# Mutating a minibinder against a bacterial aldolase

A single phenylalanine stands out in this binding site, set on a mostly helical surface among leucines, valines and arginines. It belongs to our target, a bacterial fructose-bisphosphate aldolase, or possibly one domain of it.

Target sequence: MTSKSPQCNYAPMSHPATDHPVLFIDADAPLSDLHACASERLSAVLKYLDLMACIHLPDHAEQDINIVTTTARILVQDVRDVFRVIERRRVAIT

The starting binder has 81 residues and four helices: DSFAEKLAEFFRKNPDYEDEAEALYFAAAFKIAELEKEKDDSDSKKERLEYLKSLASALEPFVPDSDEVIEYAKELVKEKQ

Co-folded model of the target and the binder:
Amino acid sequence: MTSKSPQCNYAPMSHPATDHPVLFIDADAPLSDLHACASERLSAVLKYLDLMACIHLPDHAEQDINIVTTTARILVQDVRDVFRVIERRRVAIT
Amino acid sequence: DSFAEKLAEFFRKNPDYEDEAEALYFAAAFKIAELEKEKDDSDSKKERLEYLKSLASALEPFVPDSDEVIEYAKELVKEKQ
């Protein structure tokens, strides 16, 4: 990670594992890039779930299910964090 | 057991995983809202909607604010397009 400029507008991402944010969103990025970033991650989650729906899991697959749900949460949190930035910019303009 | 049923069983046994259930529910709700706005009426769309609605239905009992999640997802889809 590198600091680009003290004037950059960075919004913190969700950080449930830490007391302080570590990852940030460039809140001044083009809206099209913010949408693409969110869409890419959401598409990945849905494709991942599609794959898991096609795989036969044994009855004692609780650890495998935990891996799936945790991975999906991390990606969806990213998506929602990006959408939160988009939404704040829209409200600020109106 | 279907994947949706396995997810429901997991969340029933692990009530502390509300954030994970909400995340999955949001992803399903978002895609449902997105597909429902598309004018495509193909059989593949109908099959995908049926799957996603089944998944959302299985997750709903574990998402305390599910109505808010659905409405947020619908708002995001509307504003995206």
């Amino acid at each position: 990670m590198t600091s680009k400029s003290p004037q950059c507008n960075y919004a913190p991402m969700s950080h449930p594992a830490t007391d302080h944010p570590v990852l940030f969103i460039d809140a001044d990025a083009p809206l099209s890039d913010l949408h693409a970033c969110a869409s890419e991650r959401l598409s990945a989650v849905l494709k991942y779930l599609d794959l898991m729906a096609c795989i036969h899991l044994p009855d004692h697959a609780e650890q495998d299910i935990n891996i799936v749900t945790t991975t999906a949460r991390i990606l969806v949190q990213d998506v929602r964090d990006v959408f939160r930035v988009i939404e704040r910019r829209r409200v600020a303009i109106t | 057991d279907s994947f949706a049923e396995k997810l429901a069983e997991f969340f029933r046994k692990n009530p502390d995983y509300e954030d994970e259930a909400e995340a999955l529910y949001f992803a399903a709700a978002f895609k449902i809202a997105e597909l429902e706005k598309e004018k495509d009426d193909s059989d593949s769309k109908k099959e995908r909607l049926e799957y996603l609605k089944s998944l959302a239905s299985a997750l709903e009992p574990f998402v305390p604010d599910s109505d808010e999640v659905i409405e947020y997802a619908k708002e995001l889809v509307k504003e995206k397009q």

Every structure and verdict here comes from computation, with no affinity measured. Each mutant is built on the best design so far, called the template, and compared with it. Mutations are always in the binder, and target residues are identified as such.

1. Does Tyr51→Leu reduce binding to the target? Result: Yes, predicted binding falls sharply. Tyr51, on the binder's third helix, rests against target Ala53, while leucine makes no lasting contact. The shorter, branched side chain probably cannot cover the surface that the flat ring reaches. The template keeps its tyrosine.

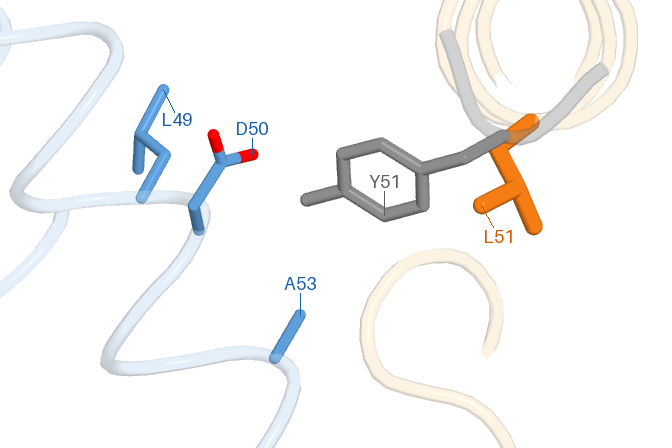
Tyr51→Leu beside target Leu49, Asp50 and Ala53, with the old side chain in gray, the new one in orange and target residues in blue. The close-ups each come from a single predicted structure, whose polar contacts are dashed; only those that persist from model to model count as bonds in the text.

2. Does Glu79→Leu weaken binding? Result: No, modelled binding looks unaffected. Glu79, on the fourth helix, forms a salt bridge and a backbone hydrogen bond with target Arg90. Leucine gives up both but still leans on that arginine, and binder Tyr72 picks up target Arg80. Either the new packing compensates or the polar links contribute little. With no gain, Glu79 stays.

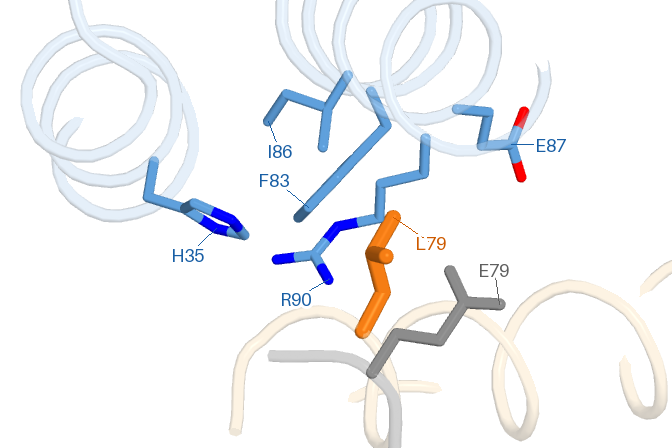
Glu79→Leu with target His35, Phe83, Ile86, Glu87 and Arg90.

3. Would Tyr17→Lys tighten or loosen the grip on the target? Result: Tighten it, the prediction says. Position 17 lies in the loop after the first helix, and both side chains only graze target Asn66. Nearby, binder Asp19 gains a contact with target Arg73. A flexible, charged residue may suit this polar edge, but the contacts explain little of the gain. Lys17 joins the template.

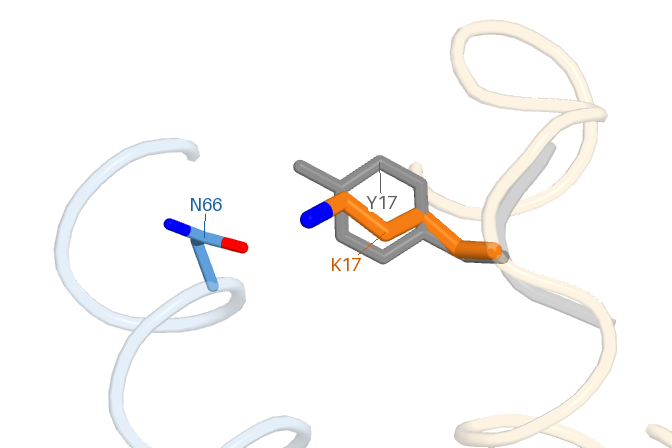
Tyr17→Lys next to target Asn66.

4. Does binding survive Ala23→Gly intact? Result: No, it is predicted to weaken. Ala23, on the second helix, nestles against target Arg73 and Val76. Glycine keeps only a faint touch on the valine. The methyl group seems to fill a small space neatly, and alanine is also the better helix former. Ala23 stays.

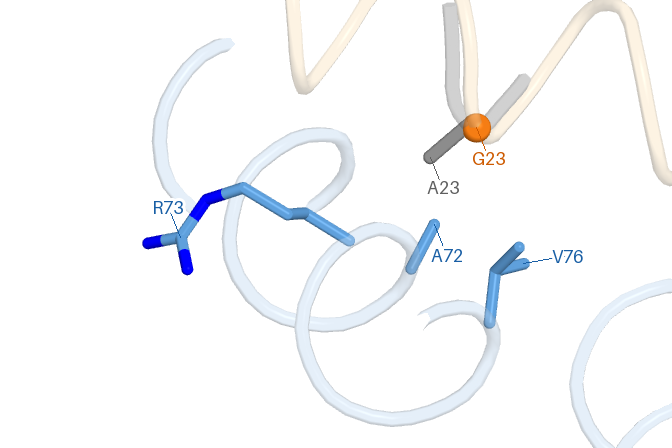
Ala23→Gly facing target Ala72, Arg73 and Val76.

5. Does Arg48→Asn reduce binding to the target? Result: Yes, computed binding drops. Arg48 reaches from the third helix to form a salt bridge with target Asp50. Asparagine, short and neutral, has no steady partner. Binder Phe3 gains target Leu57 but loses target Leu49, while binder Phe10 and Phe30 lose target Thr69 and Phe83, respectively. The salt bridge may therefore help seat the whole binder, and Arg48 is retained.

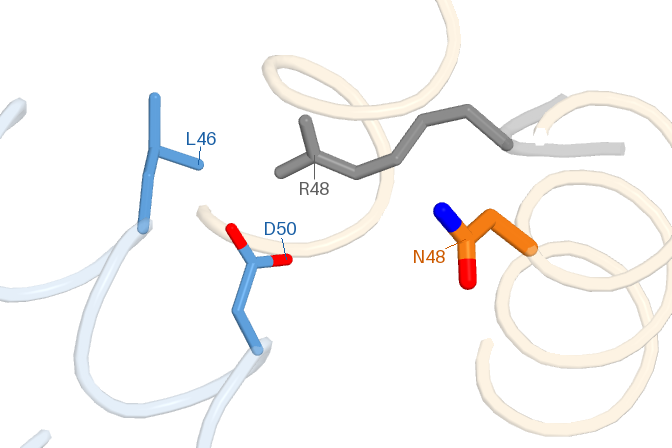
Arg48→Asn near target Leu46 and Asp50.

6. Do Phe11→Tyr and Leu76→Val together weaken binding? Result: Yes, by a large predicted margin. Position 11, on the first helix, still meets target Thr69, and position 76, on the fourth, still meets target Phe83. However, binder Phe10 loses target Thr69, binder Asp19 loses target Arg73, and binder Glu75 comes close to the like-charged target Glu87. The added hydroxyl may fit poorly, or valine may be too short and unfavorable in a helix. The pair cannot tell us which, and neither is kept.

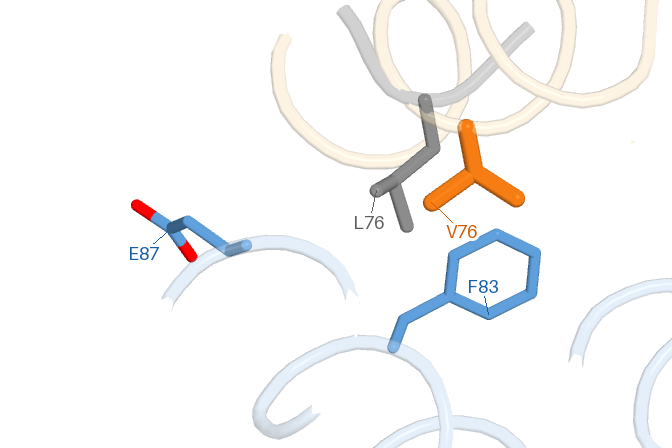
Leu76→Val beside target Phe83 and Glu87.

7. Would Ala23→Leu tighten or loosen the grip? Result: Loosen it, according to the model. Leucine keeps alanine's contacts with target Arg73 and Val76 and extends to target Gln77 and Arg80. But binder Asp19 comes away from target Arg73, and binder Glu20 from target Thr69. The extra bulk probably props the helices apart. With both glycine and leucine faring worse, alanine looks well sized and remains.

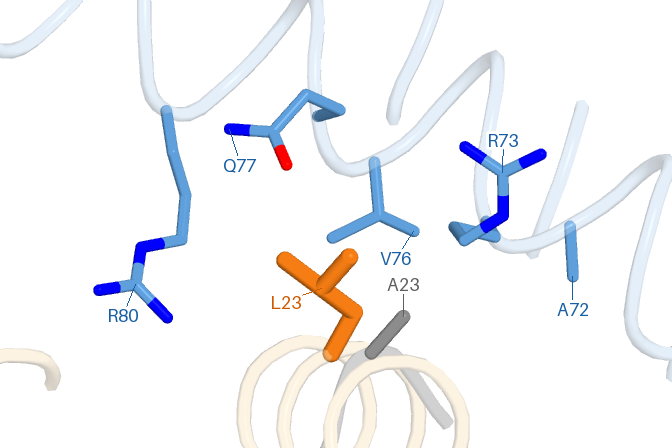
Ala23→Leu with target Ala72, Arg73, Val76, Gln77 and Arg80.

8. Does binding survive Phe26→Ala and Lys37→Leu intact? Result: No, predicted binding weakens. Both sit on the second helix. The Phe26 ring lies across target Val76 and Arg80, which alanine scarcely reaches, while position 37 has no stable target contact in either form. Binder Asp19 and Tyr51 also lose their partners. The missing ring is the likelier cause, although it is not tested alone. The template is unchanged.

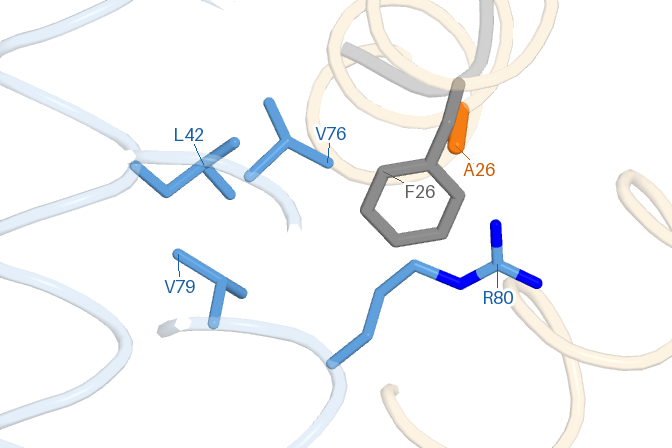
Phe26→Ala opposite target Leu42, Val76, Val79 and Arg80.

9. Do Phe3→Ser and Ala23→Arg reduce binding to the target? Result: Yes, modelled binding falls steeply. Phe3, early in the first helix, covers a hydrophobic patch of target Leu49, Met52, Ala53 and Ile65. Serine keeps only the methionine and alanine. Arg23 retains the old contacts and hydrogen bonds to target Gln77, but brings its positive charge close to target Arg80. Lost hydrophobic cover, crowding and repulsion could all contribute. Both mutations are dropped.

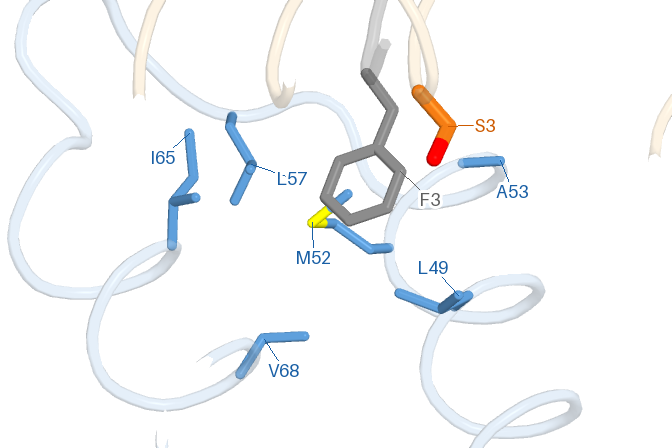
Phe3→Ser at target Leu49, Met52, Ala53, Leu57, Ile65 and Val68.

10. Does Lys31→Gly weaken binding? Result: No, it is predicted to strengthen it. Lys31, on the second helix, lies against target Leu46, which glycine only brushes. Meanwhile binder Tyr51 and Leu55 settle onto target Leu49, and the tyrosine hydrogen bonds to its backbone. Binder Phe3 loses target Ala53 and binder Phe30 loses target Phe83, yet the trade comes out ahead. Removing a long, charged side chain from this greasy patch may let the third helix approach. Gly31 enters the template.

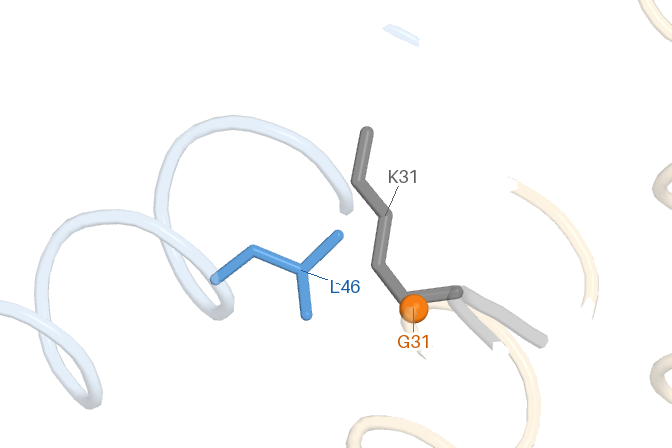
Lys31→Gly beside target Leu46.

11. Would Phe11→Glu with Tyr51→Phe tighten or loosen the grip? Result: The prediction is a looser grip. Glu11 gives up phenylalanine's contact with target Thr69, and neighboring Phe10 loses it too. Phe51 still covers target Leu49 and Ala53, but has no hydroxyl for the backbone hydrogen bond. A new salt bridge from binder Lys6 to target Asp59 does not make up the difference. Either mutation could be responsible, and neither is adopted.

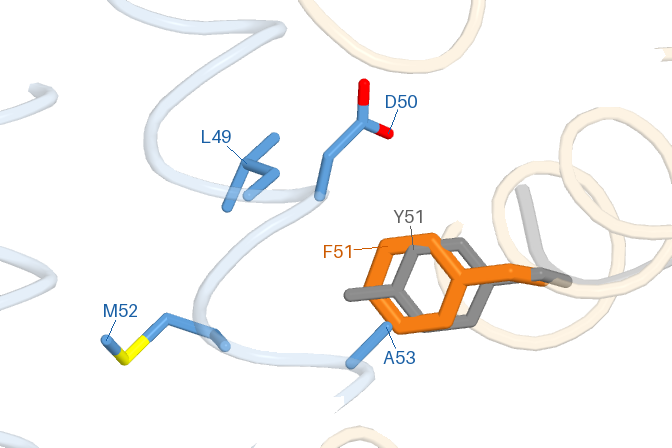
Tyr51→Phe with target Leu49, Asp50, Met52 and Ala53.

12. Does binding survive Leu24→Phe and Gly31→Lys intact? Result: No, computed binding is much weaker. Leu24, on the second helix, fits among target Leu49, Thr69 and Ala72, and phenylalanine adds target Val68. Lys31 returns to target Leu46, while binder Tyr51 and Leu55 lose their packing against target Leu49. That reversal supports the idea that lysine obstructs the third helix. The larger ring may add crowding, but its share is unknown. Leu24 and Gly31 stay.

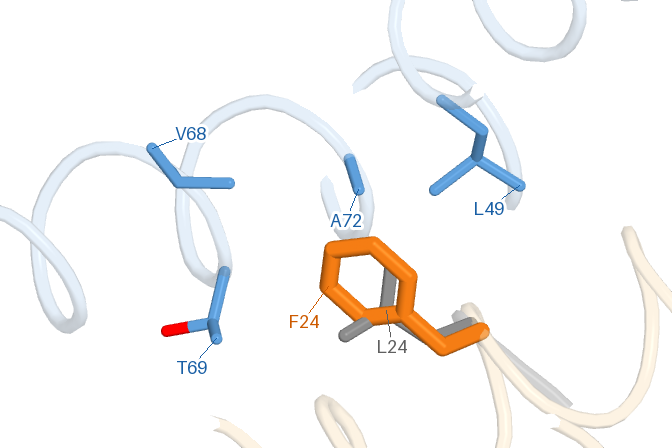
Leu24→Phe among target Leu49, Val68, Thr69 and Ala72.

13. Do Glu75→Ser and Lys80→Leu reduce binding to the target? Result: No, they increase predicted binding. Both lie on the fourth helix. Ser75 meets target Phe83, where glutamate had no steady contact. Leu80 rests against target His35, whereas lysine only skimmed target Ser39. New hydrogen bonds also join binder Tyr72 to target Glu87 and binder Glu79 to target His35. The helix appears better seated, plausibly helped by leucine's nonpolar surface meeting the histidine ring, though this mutant cannot divide the credit. Both are carried forward.

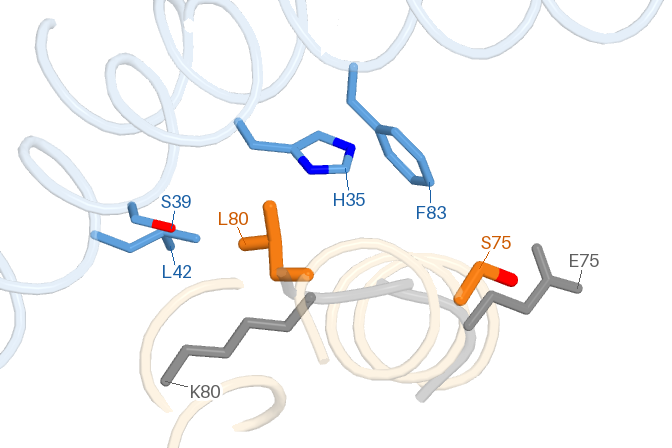
Glu75→Ser and Lys80→Leu with target His35, Ser39, Leu42 and Phe83.

14. Do Asp1→Ser and Asp19→Ala weaken binding? Result: No, binding looks unaffected in the model. The binder's first residue has no regular target partner either way. On the second helix, Ala19 retains just a trace of aspartate's contact with target Arg73. That contact seems dispensable, perhaps because binder Glu20 already pairs with the arginine. The template stands.

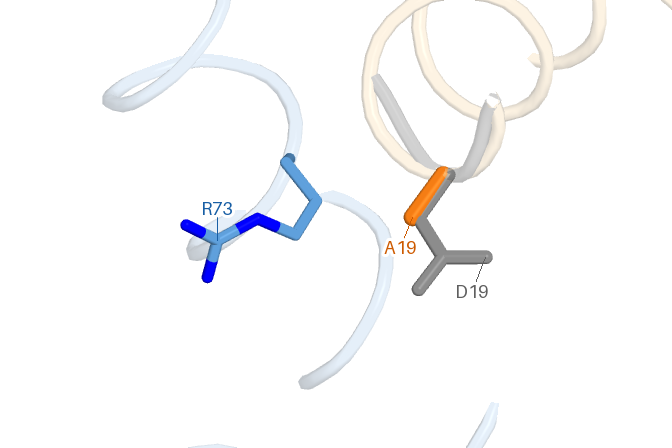
Asp19→Ala near target Arg73.

15. Would Ser2→Glu tighten or loosen the grip? Result: Neither, going by the prediction. Ser2 makes no consistent target contact from the binder's N-terminal tail. Glutamate reaches target His56 and Leu57, hydrogen bonding to the histidine and to the leucine's backbone. Binder Phe3 also gains target Leu57, while binder Leu24 loses target Leu49. Exposed hydrogen bonds compete with water, which may explain the lack of benefit. Ser2 remains.

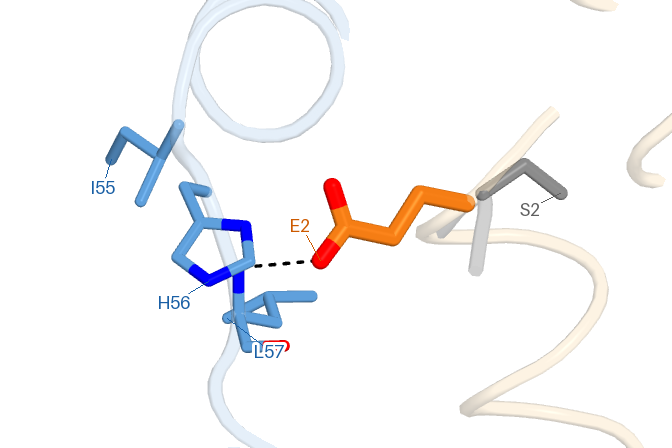
Ser2→Glu alongside target Ile55, His56 and Leu57.

16. Does binding survive Asp41→Leu intact? Result: Yes, it is expected to hold. Position 41 lies in the loop between the second and third helices, where neither side chain engages the target. Binder Phe3 slips off target Val68 at no evident cost. A hydrophobic residue has little to offer so far from the interface, and Asp41 stays.

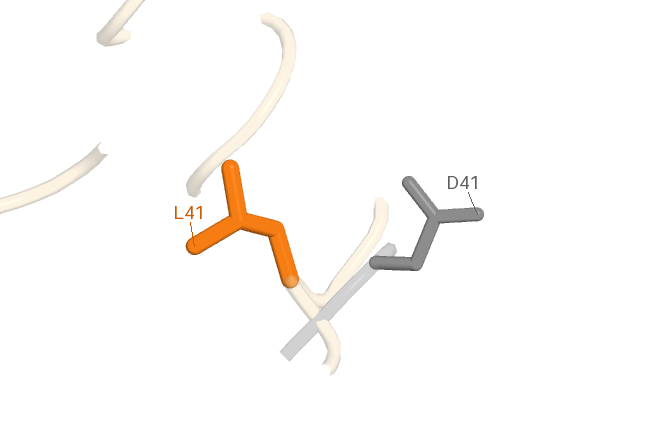
Asp41→Leu, with no target residue near enough to be drawn.

17. Does Ser75→Glu reduce binding to the target? Result: No, predicted binding holds. The restored glutamate touches target Phe83 as serine does, and its closeness to negatively charged target Glu87 brings no clear penalty. This reversal separates the pair in mutant 13 and points to Leu80 as the main source of that gain. The template keeps Ser75.

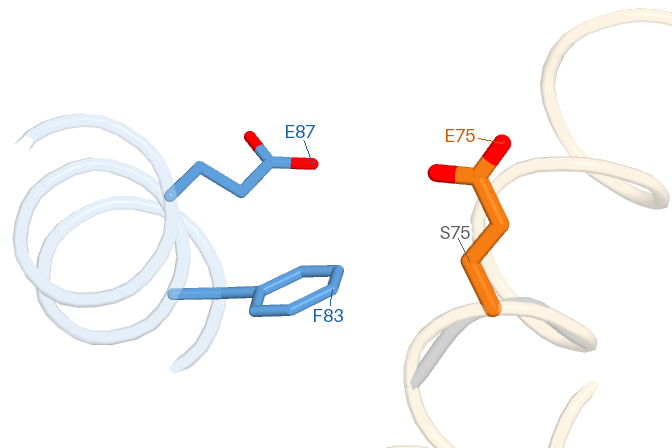
Ser75→Glu beside target Phe83 and Glu87.

18. Does Ala28→Ser weaken binding? Result: No, computed binding is about the same. Ala28, on the second helix, has no persistent target contact, and serine just grazes target Leu49. Binder Tyr51 gains a hydrogen bond to the backbone of target Ala53, and binder Phe3 trades target Val68 for Leu57. Either small side chain seems to fit, and the mutation is not kept.

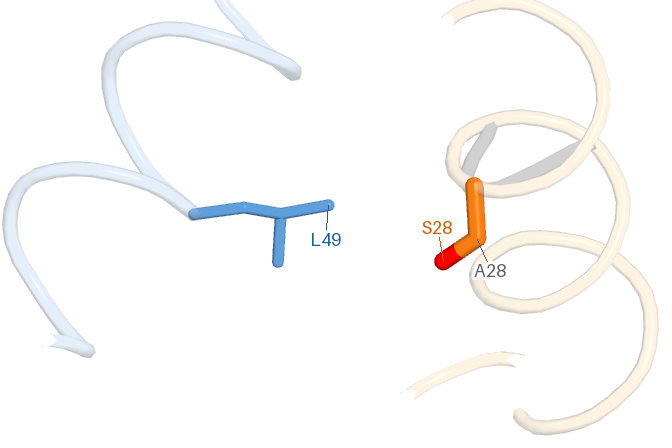
Ala28→Ser near target Leu49.

The best design overall is mutant 13, carrying Tyr17→Lys, Lys31→Gly, Glu75→Ser and Lys80→Leu. It is predicted to bind far better than the starting design, and its interface is modelled with confidence. In that model, Lys17 also forms a hydrogen bond with target Asn66.

Final sequence: DSFAEKLAEFFRKNPDKEDEAEALYFAAAFGIAELEKEKDDSDSKKERLEYLKSLASALEPFVPDSDEVIEYAKSLVKELQ

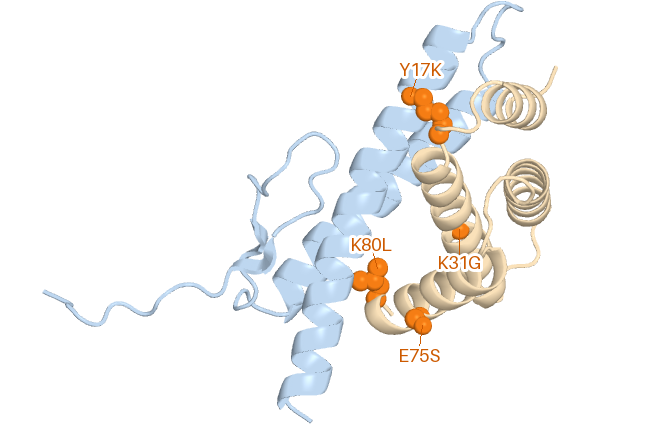
The whole final complex, with the target in pale blue, the binder in pale orange and the side chains that differ from the start as orange spheres.

So what does this target want? The predictions favor broad hydrophobic coverage. Binder Phe3, Leu24, Tyr51 and Leu55 gather around target Leu49, with the case for tyrosine at 51 resting on a direct test. Binder Phe10 and Phe11 cover target Thr69, Phe26 lies over target Val76 and Arg80, and Leu76 meets target Phe83. Several of these change only in pairs or not at all, so their individual importance is less certain. Leucine is favored at binder position 80, against target His35.

Close approaches call for small residues, namely alanine at binder position 23 and glycine at 31. Among charged side chains, the predictions favor Arg48 paired with target Asp50, and lysine over tyrosine at 17. Binder positions 1, 2, 19, 28, 41, 75 and 79 tolerate the replacements tried.

The changes to avoid, by these predictions, are stripping aromatic rings from the hydrophobic patches, making position 23 larger or smaller, returning lysine to 31 and breaking the Arg48 salt bridge. Extra contacts are no guarantee of better modelled binding, particularly when they displace the contacts around them.